Interviewer: The target is a homing endonuclease LAGLIDADG domain-containing protein from Leptosphaeria maculans.

Target sequence: MDAEGCFFVKSLYNKNNELRFVLGCQITQHSRDSLVMHKICSFFNCGRVEVSRMIYDNYVVTKLPDINKIIIPFFTKYPIRGSKRKEFECWVDVAKLMSSKAHLTKEGSEKILQTKLQMNTFRKEDGNN

Starting minibinder: MSFSSSSESESLKELLKSFFKSFFKSLNEKLPEDERLSDKEIEKWLESSSEPELLLAFFDVRFAGASDMSSEERRDFAERVRAV

Predicted structure:
Amino acid sequence: MDAEGCFFVKSLYNKNNELRFVLGCQITQHSRDSLVMHKICSFFNCGRVEVSRMIYDNYVVTKLPDINKIIIPFFTKYPIRGSKRKEFECWVDVAKLMSSKAHLTKEGSEKILQTKLQMNTFRKEDGNN
Amino acid sequence: MSFSSSSESESLKELLKSFFKSFFKSLNEKLPEDERLSDKEIEKWLESSSEPELLLAFFDVRFAGASDMSSEERRDFAERVRAV
Repeated sequence: MDAEGCFFVKSLYNKNNELRFVLGCQITQHSRDSLVMHKICSFFNCGRVEVSRMIYDNYVVTKLPDINKIIIPFFTKYPIRGSKRKEFECWVDVAKLMSSKAHLTKEGSEKILQTKLQMNTFRKEDGNN
Repeated sequence: MSFSSSSESESLKELLKSFFKSFFKSLNEKLPEDERLSDKEIEKWLESSSEPELLLAFFDVRFAGASDMSSEERRDFAERVRAV
């Protein structure tokens, strides 16, 4: 259930076998640091804290308006560095596609899947043994 | 007597400073001795950093997921701290 990296694109099939996407941002931390996560929620005025297995808290943002209006502008002004910046840029491209409803077309859905795969290659550059 | 106190009154900035004090201790243990950050350099960075800058740094160190930073990432972070 954990998302790899802080910026993620989940692909899901609904009961009609239709492809759907969830765009999100997540940070995982031990529950003893839970107060920081709640303060991050207050700082952004968006997102939520989810408890996982009683030992981890996740700060999670999955609402597209919050992503477009709060998260993307923050990390544009305060740029993430390194290979995570490349993941962020791909993630922003997906946000643009979803905002334009492109994800409701076959062509747009395929582009989102390709962008998701590209994001995974940047994660392997950092996360390989 | 109806007011809550203490932990809810701490700012995000103060919580992040506390996180980074522990983080810098761990970082220095993994750096070569001649590349370690001094207490003075750490304090300067903590005091000169705004809340959003500390939050960005927090995301940077947590975006690696469960993995530790690489030696190159640790060195780059230390040099950014020194540049303040």

Designer: Every structure and binding outcome here is computed, and none is measured.

Interviewer: What does E8P do to the binder?

Designer: E8 lies in a loop and grazes the target's K39. With proline there, predicted binding is unchanged. P8 makes a backbone hydrogen bond to K39, with no evident benefit, so the starting sequence remains the best design so far.

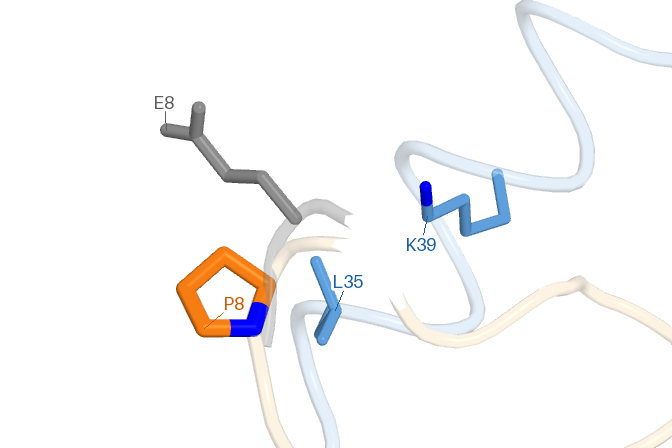
E8P near target L35 and K39, with the old side chain gray, the new one orange and target residues blue. In every panel, a dashed line is a polar contact in that particular model; the description keeps to bonds found in a majority of the models.

Interviewer: And D60V, in the binder's third helix?

Designer: D60 sits at the fringe of the target's I80 and R81. The mutant is about as likely to bind, by the model, and is set aside. Valine finds no lasting contact, and the aspartate probably contributes little in this design.

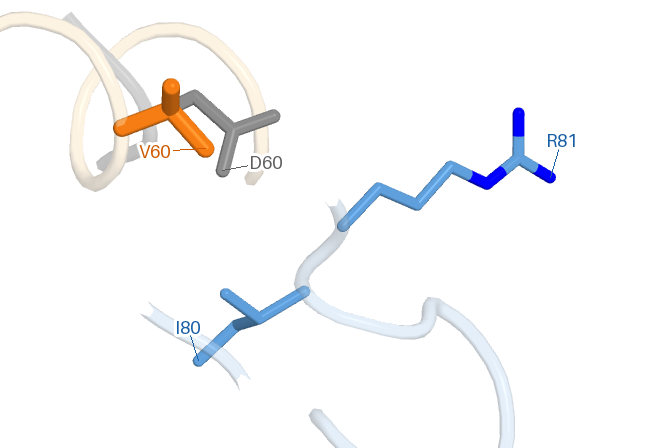
D60V beside target I80 and R81.

Interviewer: How about L55V+A64Q+E73R?

Designer: L55 nestles among target I40, F43, F44 and F74, A64 brushes K84, and E73 lies near the similarly charged D126. Predicted binding stays level, so none is kept. V55 holds the same hydrophobic partners, suggesting that a smaller aliphatic group can serve. Q64 has no stable partner, while R73 forms a salt bridge with D126.

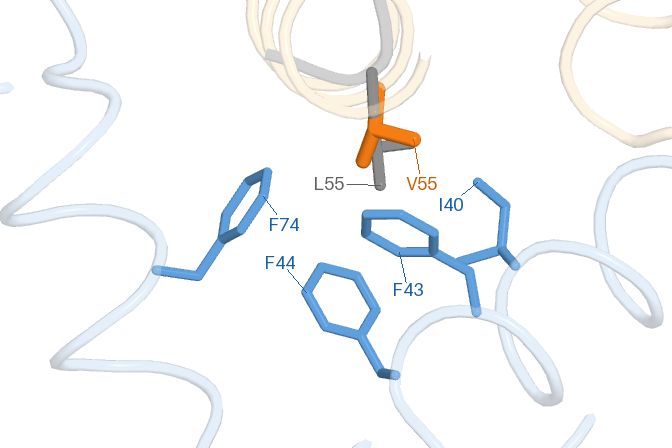
L55V among target I40, F43, F44 and F74.

Interviewer: What happens with L12E+L16M+F59M?

Designer: In the first helix, L12 rests against target K39 and F43, and L16 skims V36. In the third, F59 meets I27, F44 and F75. The modelled interface deteriorates and the binder shifts. E12 pairs with K39 but leaves F43, M16 reaches L35, V36 and K39, and M59 trades F75 for I40, F43 and F74. These new contacts may not make up for the lost leucine and aromatic ring.

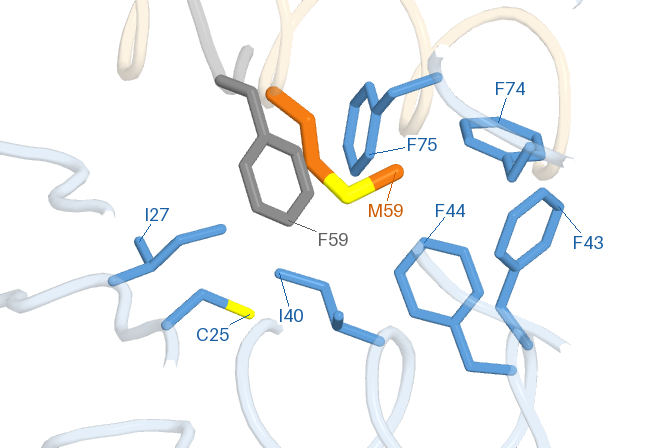
F59M with target residues including I27, F44 and F75.

Interviewer: And P52Y on its own?

Designer: P52, near the start of the third helix, tucks against target F43, F74 and Y78. Tyrosine is predicted to weaken binding greatly. It keeps those partners, although the binder's E53 loses Y78. The contacts explain little here; perhaps the compact proline fits better or helps start the helix.

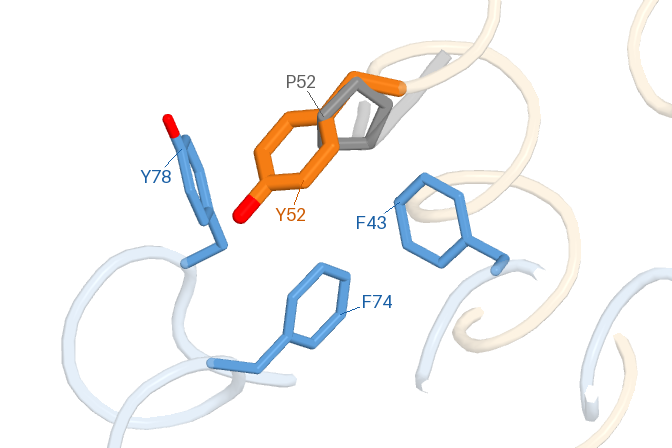
P52Y against target F43, F74 and Y78.

Interviewer: What about E53P+D60P+R80N?

Designer: E53 leans on target Y78, D60 is just within reach of I80 and R81, and the binder's R80, in the fourth helix, lies against the likewise positive R81. This mutant is far less likely to bind, by the model, and has no reliable placement. Proline cannot donate a backbone hydrogen bond, so P60 in particular may disrupt the third helix.

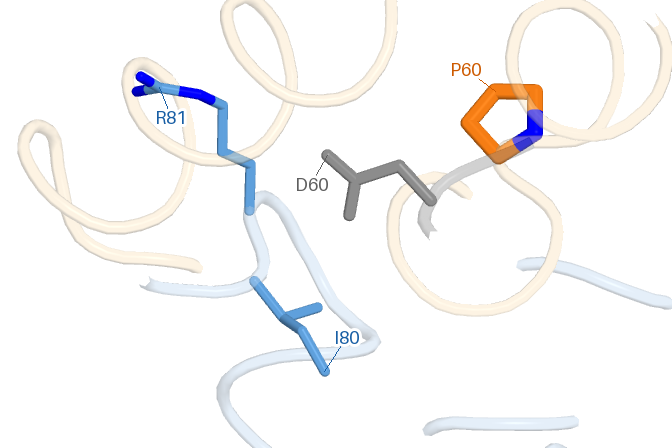
D60P near target I80 and R81, with the mutant overlaid on the earlier design's pose.

Interviewer: How does L55F+F58Y+R62W fare?

Designer: L55 occupies the target's hydrophobic patch around F43. F58 touches I27, V36 and I40, and R62 touches I27 and hydrogen-bonds to Q29. Predicted binding is reduced. F55 gains I27 but loses F43, and Y58 exchanges its hydrophobic contacts for a hydrogen bond to Q29. W62 covers C6 and I27 through Q29, bonding to the T28 backbone. The combined bulk may unsettle the helix, since the binder's F59 also leaves F44.

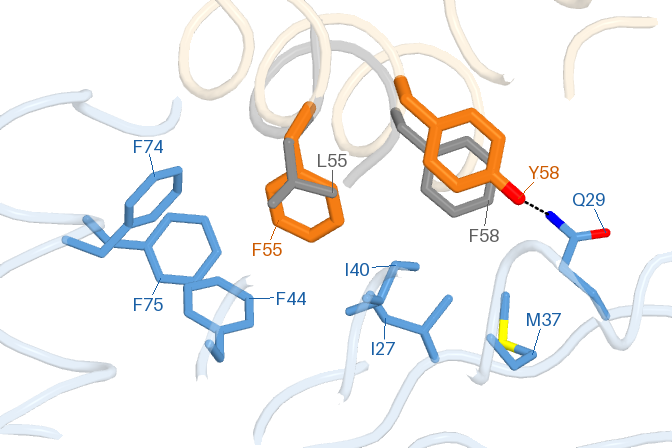
L55F and F58Y with target residues including I27, Q29, I40 and F44.

Interviewer: What does F59G do?

Designer: It removes the ring lying against target I27, F44 and F75, and is expected to reduce affinity sharply. The binder adopts a different pose, with G59 scarcely reaching I80. As a lone replacement, it suggests that F59 is an anchor, though glycine may also loosen the helix.

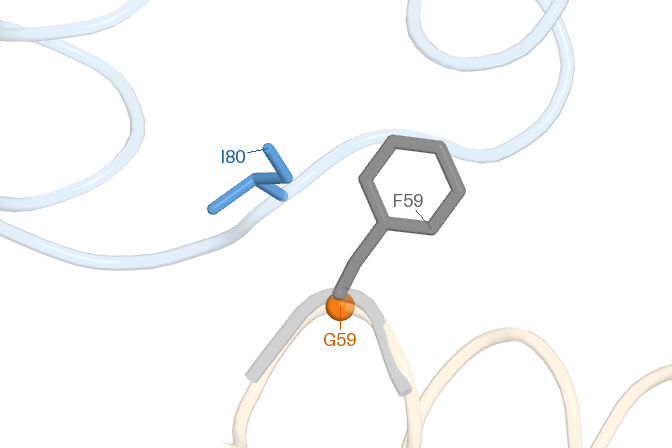
F59G near target I80, with the old binder overlaid on the new pose.

Interviewer: And L15M+E53L+F59Y?

Designer: L15 lies along target L35, V36 and K39, E53 against Y78, and F59 in the site just described. The modelled interface deteriorates severely. M15 and L53 keep their partners, but Y59 trades F44 for C6, and the binder's F63 loses F7, I80 and K84. A hydroxyl may be hard to accommodate in this nonpolar site, though the mutant doesn't isolate it.

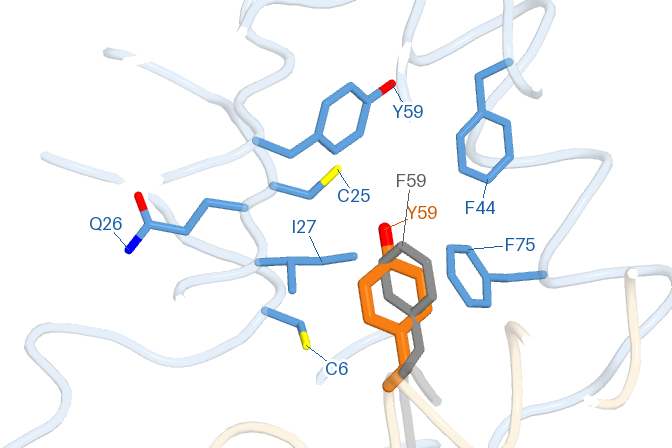
F59Y with target residues including C6, I27, F44 and F75.

Interviewer: What comes of S7D+L12I+L55Y?

Designer: S7, in a loop, lightly contacts target L35 and K39. L12 touches K39 and F43, and L55 touches I40, F43, F44 and F74. Predicted binding falls steeply. D7 has no steady partner and I12 retains only K39. Y55 hydrogen-bonds to the K39 backbone but loses F44 and F74, so it may be too large or polar to settle in.

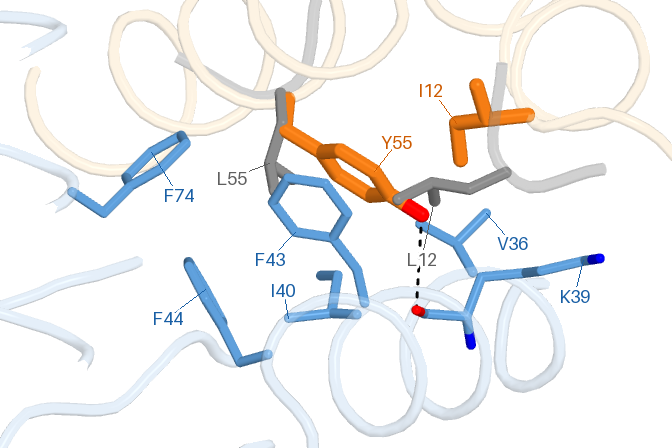
L55Y and L12I with target residues including K39, I40, F43 and F44.

Interviewer: How about P52I+L55G+F63I?

Designer: P52 and L55 share target F43 and F74, while F63 sits against C6, F7, I80 and K84. By the model, this mutant is much less likely to bind. No dependable arrangement emerges, plausibly because contacts along the whole third helix are disturbed at once.

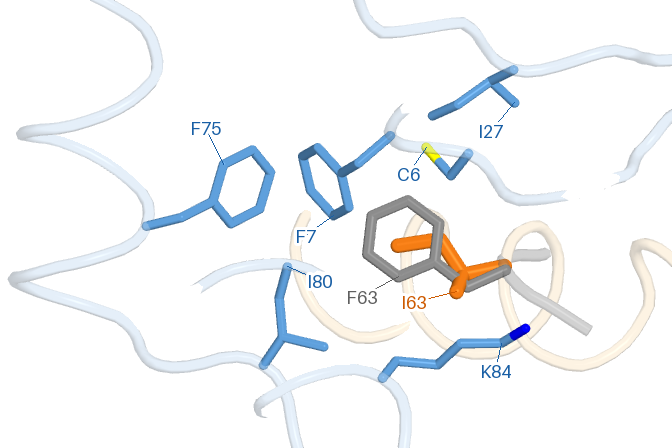
F63I with target residues including C6, F7, I80 and K84.

Interviewer: And L12W+E53G+F63L?

Designer: L12 adjoins target K39 and F43, E53 adjoins Y78, and F63 the site around F7. The combination is predicted to weaken binding drastically, leaving the binder's position uncertain. Extra bulk at 12, a flexible glycine and the loss of a ring at 63 could each contribute.

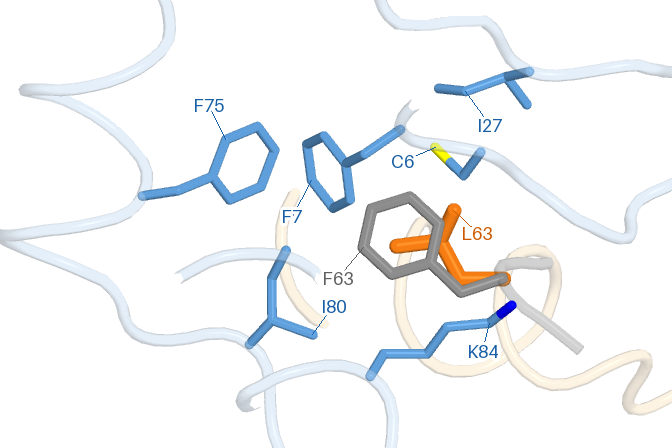
F63L with target residues including C6, F7, I80 and K84.

Interviewer: What does L12Y do alone?

Designer: It replaces the leucine against target K39 and F43, and predicted binding is greatly reduced. Y12 touches only K39, the binder's E10 and L15 lose K39, and its E51 loses F43. Leucine's shape probably helps seat this region, which fits the other mutants at 12.

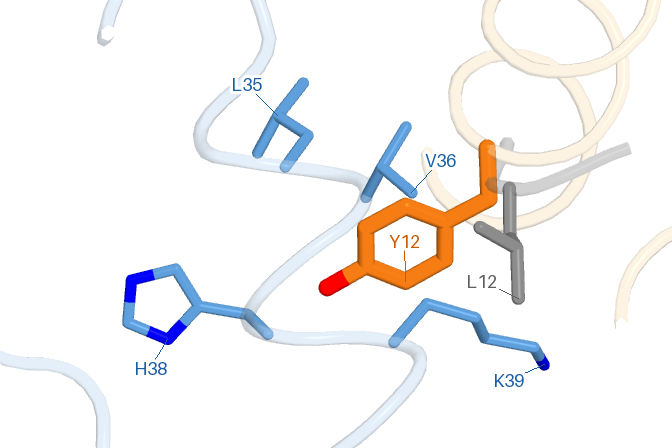
L12Y near target L35, V36, H38 and K39, with the old binder overlaid on the new pose.

Interviewer: What about A64Q+E73D+R80Y?

Designer: A64 grazes target K84, while E73 and R80 face the like charges of D126 and R81. Together the replacements are expected to enhance affinity, and this becomes the best design so far. Q64 brushes R123, D73 forms a salt bridge with K84, and Y80 lies against R81 without repelling it. The binder's D60 gains salt bridges to R81 and K84, plus a backbone hydrogen bond with K84. Better charge matching is a likely reason, but no single replacement can take the credit.

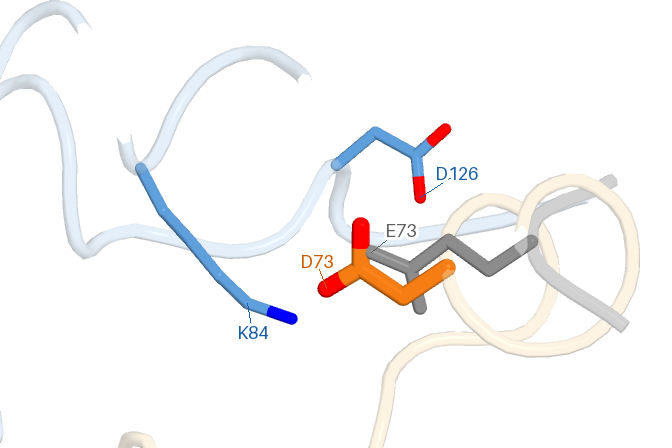
E73D with target K84 and D126.

Interviewer: From that design, what does S71G do?

Designer: S71, in the fourth helix, has no persistent target contact. The replacement makes no appreciable difference to predicted binding and isn't kept. Glycine makes no steady contact either, consistent with a position outside the interface.

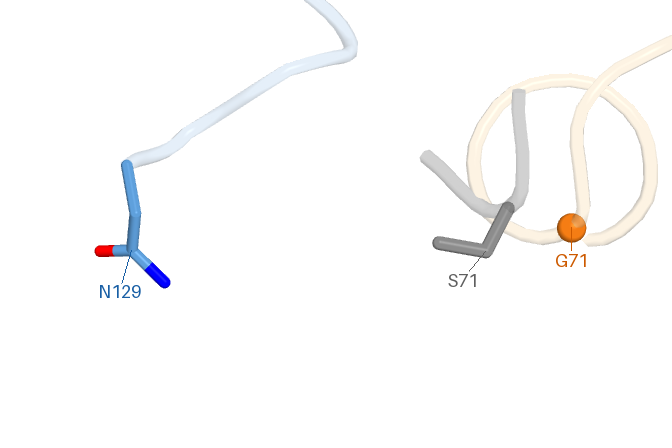
S71G with target N129.

Interviewer: And L15M+F63L+G65D?

Designer: L15 touches target L35, V36 and K39. F63 now contacts G5, C6, F7, K84 and E87, with a backbone hydrogen bond to C6, and G65 skims T28. The modelled interface deteriorates. M15 keeps its partners, but L63 only brushes T28 and Q29, and D65 has no stable contact. The binder's D60 loses its salt bridges, and its R62 nears the positive K84. The ring at 63 may hold this end in place.

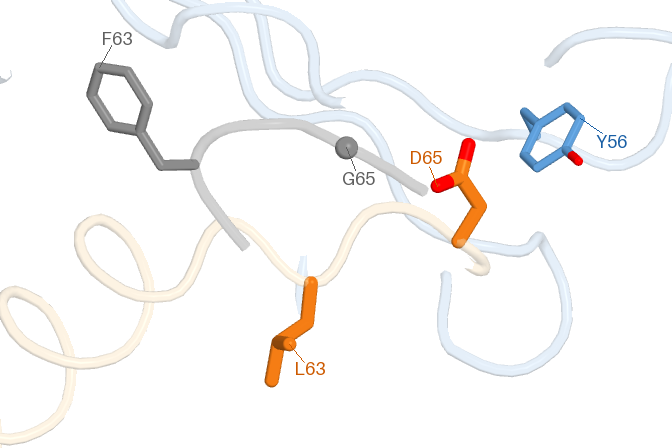
F63L and G65D with target Y56, the old binder overlaid on the new pose.

Interviewer: How does F58H+S70R+D76Q turn out?

Designer: F58 lies against target I27, Q29, M37 and I40, S70 touches E125, and D76 has a backbone hydrogen bond with R81. The mutant is far less likely to bind, by the model. The binder shifts, none of the new residues holds a contact, and its D60 loses the salt bridge to R81. Histidine may be too polar here, and the charge changes may also matter.

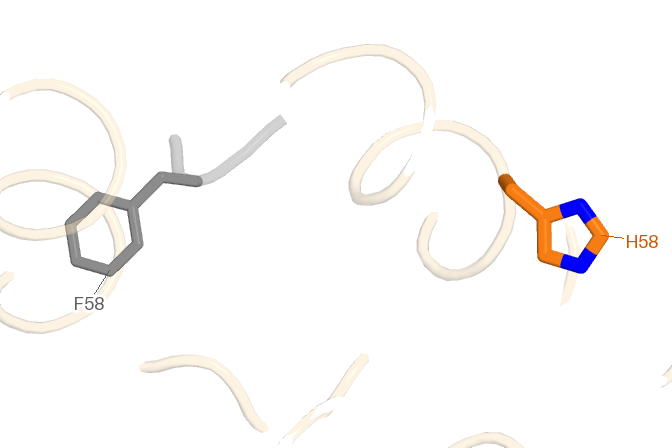
F58H, with the old binder overlaid on the new pose and no target residue close enough to draw.

Interviewer: What about F58L by itself?

Designer: The same ring leaves target I27, Q29, M37 and I40. Predicted binding is improved, making this the best design so far. L58 touches only I27. The binder's F59 gains F7, while its R62 loses I27 and its F63 loses packing against C6. The contacts don't readily explain the gain; perhaps a smaller nonpolar side chain lets the helix settle better.

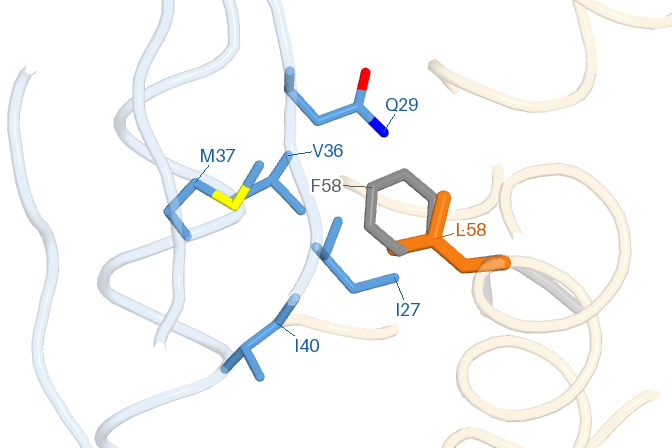
F58L with target I27, Q29, V36, M37 and I40.

Interviewer: And S9D+L55S+D76L on that design?

Designer: S9 hydrogen-bonds to target K39, L55 sits among I40, F43, F44 and F74, and D76 just reaches R81. This is expected to reduce affinity severely, and no trustworthy complex results. A small polar serine in the hydrophobic patch is the likeliest cause, although the other replacements may contribute.

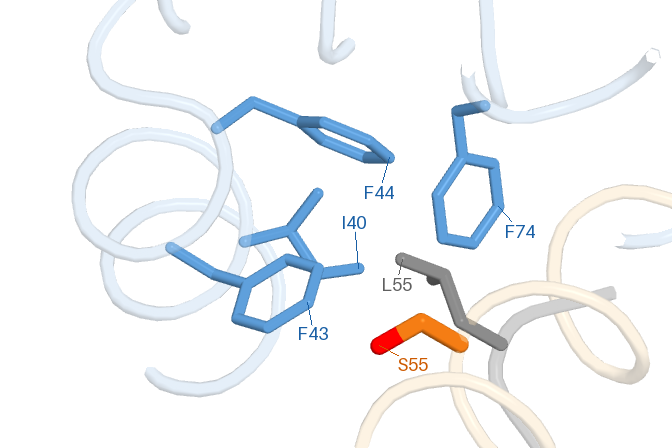
L55S among target I40, F43, F44 and F74.

Interviewer: Which design is best overall?

Designer: The one carrying F58L+A64Q+E73D+R80Y. It is more likely to bind than the start, by the model, and its interface is predicted with confidence.

Final sequence: MSFSSSSESESLKELLKSFFKSFFKSLNEKLPEDERLSDKEIEKWLESSSEPELLLALFDVRFQGASDMSSEDRRDFAEYVRAV

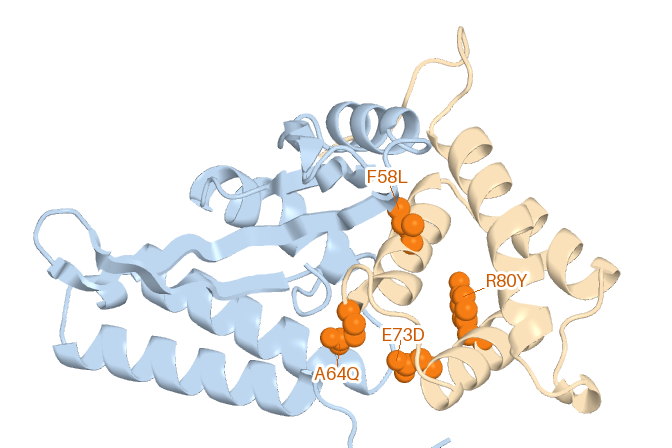
The whole final complex, with the target pale blue, the binder pale orange and side chains that differ from the start as orange spheres.

Interviewer: So what does this target want from a binder?

Designer: The predictions favor a hydrophobic face on the third helix, supported by the first. Single replacements give the clearest evidence: leucine at binder position 12 against target K39 and F43, proline at 52 against F74 and Y78, leucine at 58 beside I27, and phenylalanine at 59 against I27 and F75. Combined replacements point to leucine or valine at 55 and phenylalanine at 63, beside target F7 and I80. The binder's L15 and L56 extend this nonpolar surface, though their individual importance is unresolved.

Around target R81 and K84, the predictions favor acidic or neutral partners, such as D60, D73 and Y80. They disfavor tyrosine at 12 or 52 and glycine at 59. Less certainly, they argue against proline in the middle of the third helix, aromatic or very small residues at 55, and polar groups anywhere in the hydrophobic core.